User: The target is NatR, a transcriptional regulatory protein from Bacillus subtilis, and the binder is an 83-residue minibinder.

Target sequence: MVKVGLVDDYRVDLEKLEAIVSRMQDVEIVFSTDSAKEAYRRVKNGDIDLLLADIEMPHMSGYELADLIKSHSLDVDVIFVTGHGGYAVHAFDLNVHDYIMKPYYADRLAASFDRYLKKKTETSLNGRILIKQKSEMHVLQKKDIIFAERTGRSTTIVTTAEEVQTYQTLNDIKGDLPEKDFLRSHRSFIINIHYIKHFSAYTKHSFTVSFEGTSKKAMITKQQLDYFQNYYF

Starting binder: SLEKVTRKQFAALANDVLSFLFGYQTAAAARGPGGDVPLPAERARFKELLGRMQENIKKDITKEERAALQYLAVLFEKGLALN

In silico complex, binder last:
């Protein structure tokens, strides 16, 4: 559930935002105001994840509001929704989530939210994963995992430094790994795309995968290889 | 006389450009080091939108609108120069 604040000093535009955002799944409007000063006070109280703000408002601009959010290290992303094109430069440098020009169709805003939600649901590659073993738990850095292989009842995780065995399934492990970095290349393999060295034909419908950091190989289906080529090449 | 651009027409172009730019920025960051090199589909979109901006910079738009498109066009040219 993403907690959203809305601010625009022009009520017609604020009502349009309310109408569009209120129909979105997994989103809760925590406040909707025509006052930048009130919006700032509510943002400082820490109850929102995402602020949708017009830029040109009396007393405090939306840009000043976003700049204060950044300078105070508040964990709040910003989408500008504005009739003013001149701030795109500054908004890009401020690393806001999006900049939407008025007038806009609802699908422009919906696409921005979809991108935000996908970003927030992904796990970080710089994180750690806990691997369950019979008598202990093993902590691995996700970025060090090269690939995982299922053989019988056992899953072997190959990293840059070691190999770890677990009874966890590939589905269990995949759920804790970032989808953008790890591909279920084959029913028996998950591979880290950042370590791929080359692919070699094996059958009509499959390829072997070689890696930087290990001499061990994995498999990829032709279907998954076609997907990987469209994504990365 | 210069071809006029309505507020709606400018906003449509700007939204196409900004949607791509901020979407690309998210995707590039997610790819990690070297992720700012455009993928083939991204490169094609960079070229298409750059052309549309360059055409509209020549038209009857405000000084602020022209400056915004000029800045974005420079960013797009830099993105296309990456290998």

Where do they meet?

Reply: The site on NatR spans helix, strand and loop, with hydrophobic residues such as Phe92, Tyr99 and Met101 alongside the basic Arg108 and Arg115. The binder faces it with helices 1 and 3. All structures and outcomes here come from computer prediction, and none is measured in a lab. Each design mutates the template, meaning the best binder so far, and is compared with it.

User: What does Gln25Arg do?

Reply: Computed binding stays about level, so the template is unchanged. In helix 1, the glutamine rests against target Phe92 and hydrogen-bonds to Asn95. Arginine does both and adds hydrogen bonds to the target backbone at Phe92 and Val96, but these bring no evident benefit.

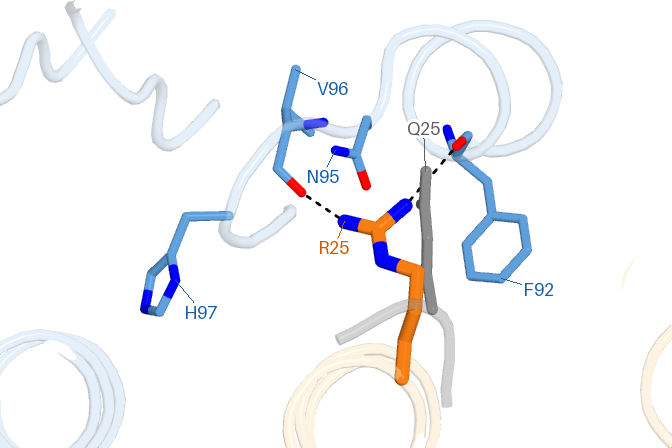
Gln25Arg is shown with the old side chain in gray, the new one in orange, and target Phe92, Asn95, Val96 and His97 in blue. Each close-up shows one of several predicted models, with close polar atoms joined by dashes; the text follows the consensus of the predictions, so the two can differ.

User: And Tyr71Met, in helix 3?

Reply: It makes little difference to computed binding, and the template stays. Methionine keeps the tyrosine's contact with target Val89 and also reaches Gly86, which suggests that an aromatic ring is dispensable here.

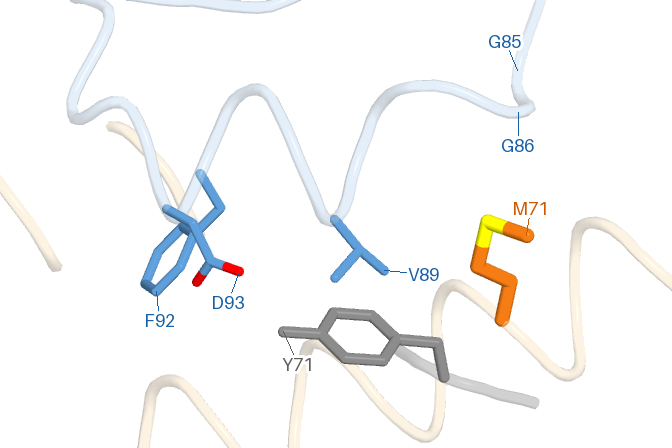
Tyr71Met is shown near target Gly86, Val89 and Phe92.

User: What about Leu21Tyr with Gln25Phe?

Reply: Computed binding goes down. Tyrosine meets target Phe92 as the leucine does, but phenylalanine gives up the glutamine's Phe92 contact and its hydrogen bond to target Asn95, which it only grazes. That loss may be the cause, though neither mutation is tested alone.

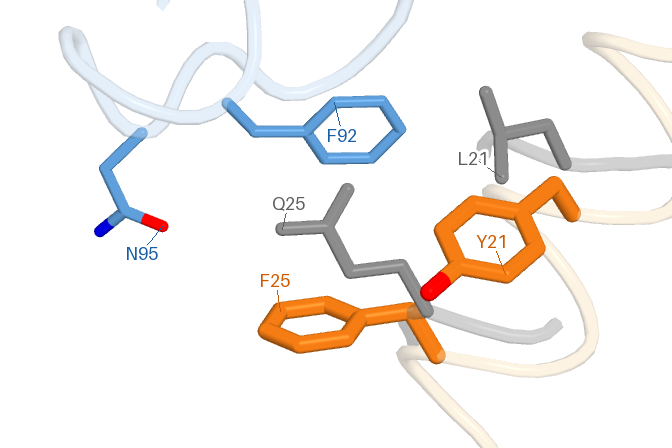
Leu21Tyr and Gln25Phe appear with target Phe92 and Asn95.

User: How do Ala14Val, Ser19Trp and Tyr71Val fare together?

Reply: They lower computed binding. The valines preserve the contacts with target Met101 and Val89, respectively. Where serine touches only target Arg108, tryptophan extends to Ala111 and Arg115 too. Meanwhile, binder Asn15, Phe22 and Thr26 each lose a hydrogen bond to one of those arginines, so the bulky ring may be disturbing the polar network.

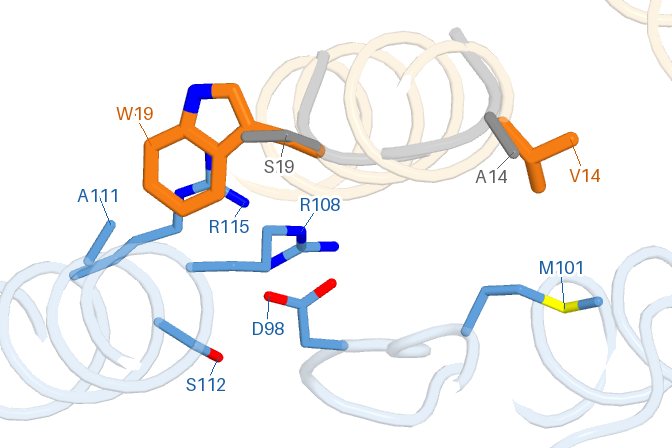
Ser19Trp and Ala14Val appear with target Met101, Arg108 and Arg115, the old binder overlaid on the new pose.

User: What happens with Asn15Tyr, Ser19Asp and Leu39Gln?

Reply: Computed binding goes down sharply, and the binder cannot be placed reliably. In the template, binder Asn15 hydrogen-bonds to target Arg108 and the backbone of Met101, binder Ser19 lies against that arginine, and loop residue Leu39 hardly reaches the target. Tyrosine probably cannot reproduce the small amide's bonding geometry, but the other mutations may contribute.

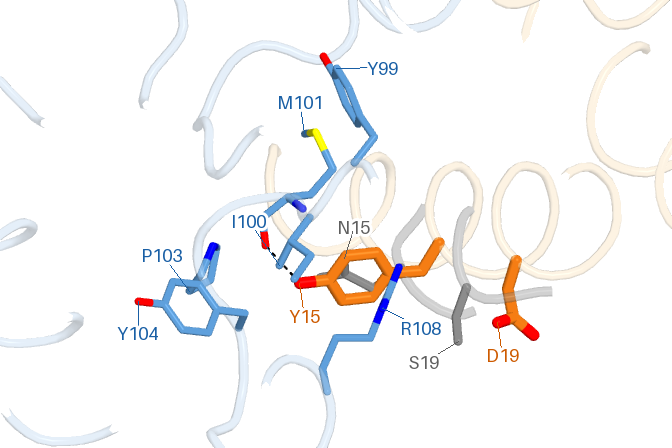
Asn15Tyr and Ser19Asp are drawn with target Met101, Pro103 and Arg108.

User: And Phe22His with Pro40Glu?

Reply: This pair also sends computed binding far down. Binder Phe22 nestles among target Ala91, Phe92, Val96, Asp98 and Tyr99. Histidine gains a hydrogen bond to Asp98 but loses Ala91 and Val96. Binder position 40, in helix 2, has no lasting target contact either way, so the likelier cause is a smaller, more polar ring in a largely hydrophobic pocket.

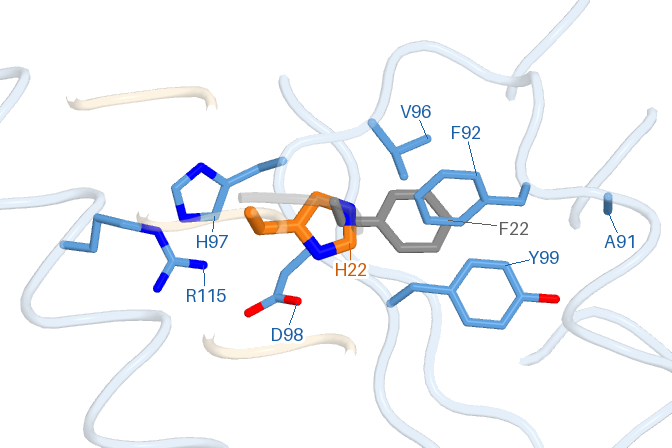
Phe22His is shown among target Ala91, Phe92, Val96, Asp98 and Tyr99.

User: What does Ser19Gly do?

Reply: Computed binding holds steady, and the starting binder remains the template. Serine leans on target Arg108 while glycine only brushes it, so that side-chain contact seems to matter little.

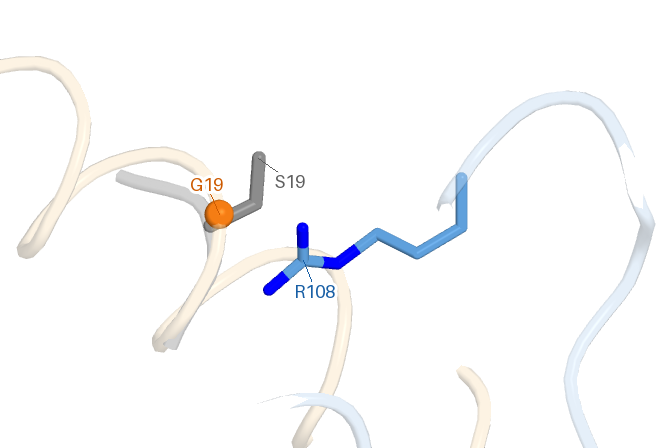
Ser19Gly appears beside target Arg108.

User: How about Leu39Tyr with Ala68His?

Reply: Computed binding drops. The loop tyrosine loses the leucine's faint contact with target Tyr231. In helix 3, histidine keeps the alanine's contact with target Gly85 and adds a hydrogen bond to its backbone, but binder Tyr71 shifts from target Val89 to Gly86. The larger residue may change how this helix sits.

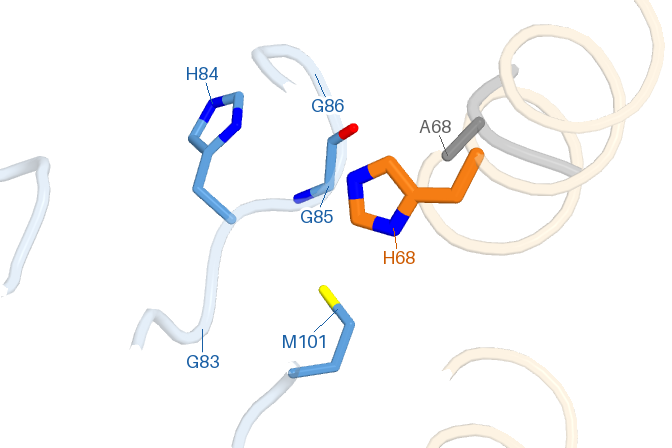
Ala68His is drawn with target His84, Gly85 and Gly86.

User: What comes of Thr26Asp?

Reply: Computed binding goes up, and this design becomes the template. The helix 1 threonine hydrogen-bonds to target Arg115, whereas aspartate forms salt bridges with both Arg115 and Lys119. Placing a negative charge between two positive side chains plausibly explains the gain.

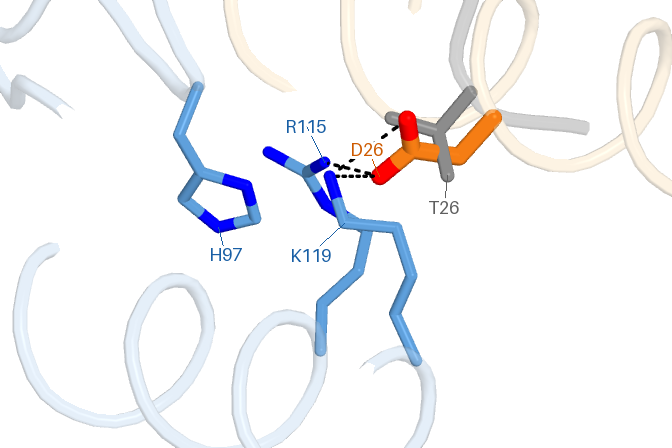
Thr26Asp is shown with target His97, Arg115 and Lys119.

User: And Ala29Gln, further along that helix?

Reply: There is no real change in computed binding, so it is not kept. Alanine has no consistent target contact and glutamine merely skims target Asn95, suggesting a position on the fringe of the interface.

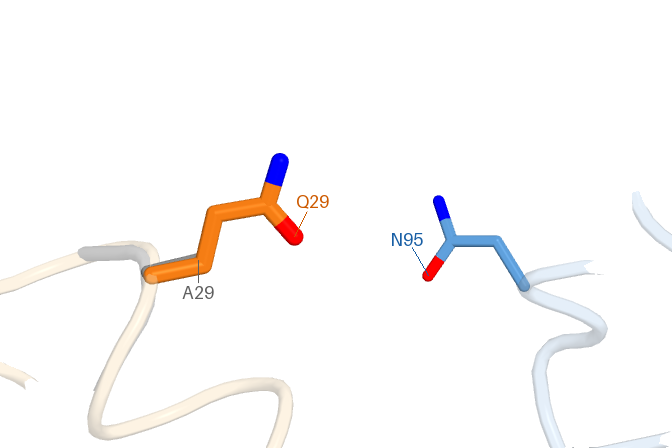
Ala29Gln appears near target Asn95, the old binder overlaid on the new pose.

User: What about Leu21Val with Gly23Tyr?

Reply: Together they bring computed binding down. Valine still touches target Phe92, and tyrosine lies against target Arg115, which glycine scarcely reaches. However, binder Phe10 and Ala14 lose contact with target Met101. The Ala29Gln design loses those too without harm, so the contacts leave this drop unexplained.

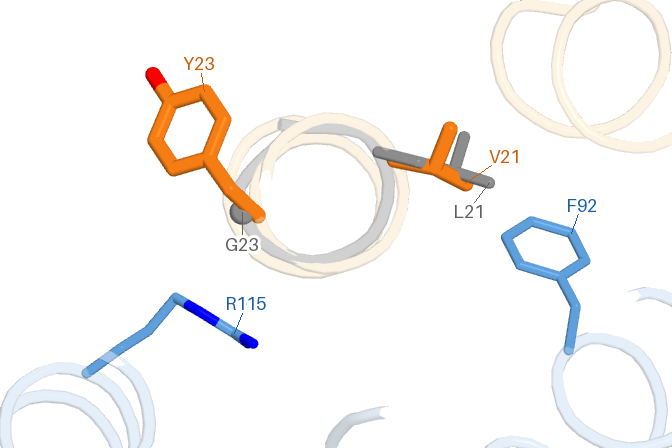
Leu21Val and Gly23Tyr are drawn with target Phe92 and Arg115.

User: What do Arg7Leu, Phe10Leu and Phe22Glu do?

Reply: Computed binding falls steeply, with no trustworthy pose from which to read new contacts. In the template, binder Arg7 touches target Pro103, binder Phe10 touches target Met101, and binder Phe22 lies along target Val96 to Tyr99. Glutamate would replace that ring with a negative charge beside target Asp98. This fits the Phe22His design, although neither isolates position 22.

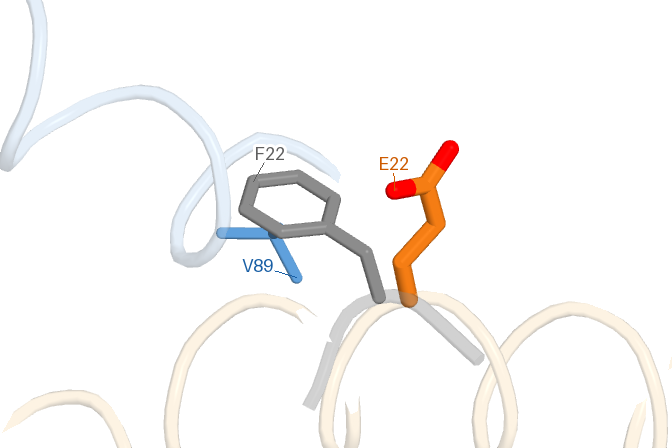
Phe22Glu is shown with target Val89, the old binder overlaid on the new pose.

User: How about Arg7Ile, Ser19Gly and Tyr71Gln?

Reply: Computed binding rises, and all three join Asp26 in the template. Isoleucine keeps the arginine's contact with target Pro103, while glycine eases away from target Arg108 and glutamine from Val89. Elsewhere, binder Phe22 gains contact with target Ala91, and binder Ala68 with target Gly85. Ser19Gly alone is neutral in the earlier template, which points toward the other two mutations or the combination. A nonpolar residue may suit the proline ring, but the contacts do not settle it.

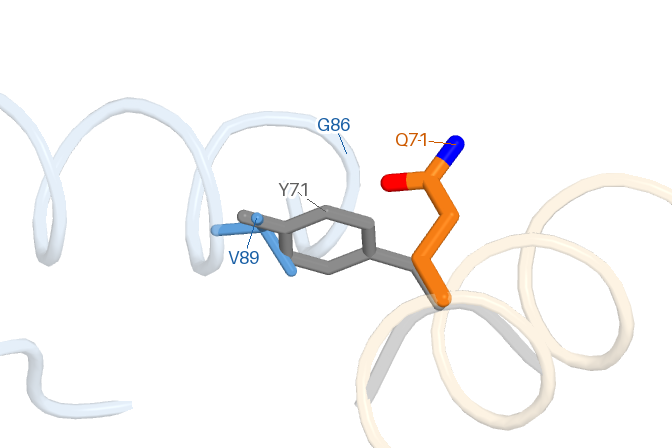
Tyr71Gln appears with target Gly86 and Val89, the old binder overlaid on the new pose.

User: What happens with Lys8Glu, Leu18Asn and Lys63Glu?

Reply: This design takes computed binding down. Before and after, binder position 8 only grazes target Pro103 and position 63 has no stable contact. Asparagine touches target Tyr99 as leucine does and adds a hydrogen bond to its backbone. Burying a polar amide may cost more than that bond returns, though the two charge reversals could also matter.

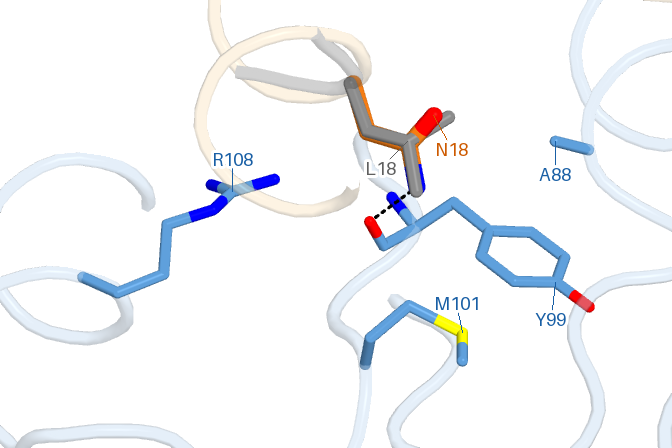
Leu18Asn is shown with target Ala88, Tyr99, Met101 and Arg108.

User: And Ala14Met with Gly79Ile?

Reply: Computed binding goes up slightly, and both enter the template. Methionine retains the alanine's contact with target Met101 and stretches to Gly85. In helix 3, isoleucine just reaches target Phe92, where glycine has no steady contact. A little extra hydrophobic packing from either could account for the gain.

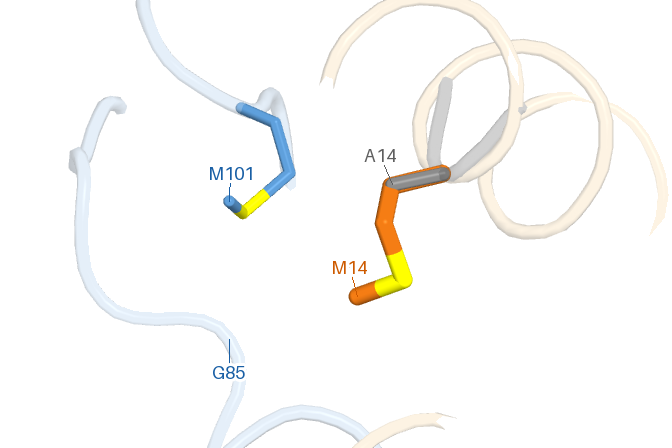
Ala14Met is drawn with target Gly85 and Met101, the old binder overlaid on the new pose.

User: Which design is best overall?

Reply: It is the one carrying Arg7Ile, Ala14Met, Ser19Gly, Thr26Asp, Tyr71Gln and Gly79Ile. Its computed binding is far above the starting binder's, and its interface is predicted with confidence.

Final binder: SLEKVTIKQFAALMNDVLGFLFGYQDAAAARGPGGDVPLPAERARFKELLGRMQENIKKDITKEERAALQQLAVLFEKILALN

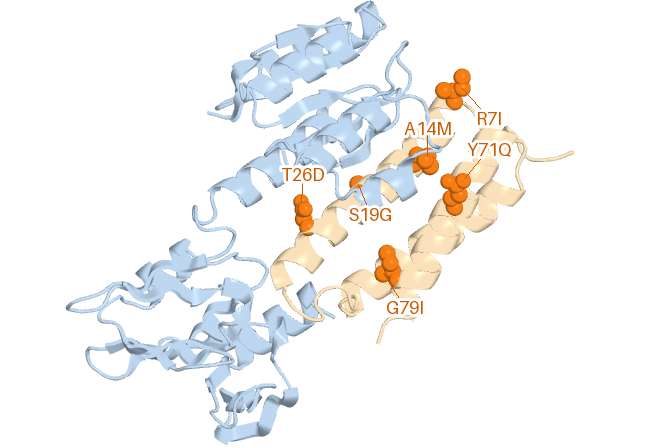
The whole final complex is shown with the target in pale blue, the binder in pale orange, and side chains that differ from the start as orange spheres.

User: So what does NatR want from a binder?

Reply: The predictions favor a helix 1 with a hydrophobic center and well-placed polar groups on either side. At the center, binder Phe22 sits among target Ala91, Phe92 and Val96 to Tyr99, supported by binder Leu18 and Leu21. On one side, binder Asn15 hydrogen-bonds to target Arg108 and the Met101 backbone, while binder Phe10, Ala11 and Met14 cover target Met101 and Pro103. On the other, binder position 25 suits glutamine or arginine against target Phe92 and Asn95, and binder Asp26 pairs with target Arg115 and Lys119, the only gain traced to a single mutation.

Helix 3 adds nonpolar contacts through binder Ala68, Leu72 and Leu75, while position 71 accepts tyrosine, methionine or glutamine. The predictions lean against polar replacements at binder positions 18 and 22, and against large rings at 15, 19, 23, 25 and 68. Those cautions all come from designs with several mutations, so each is tentative for any one position.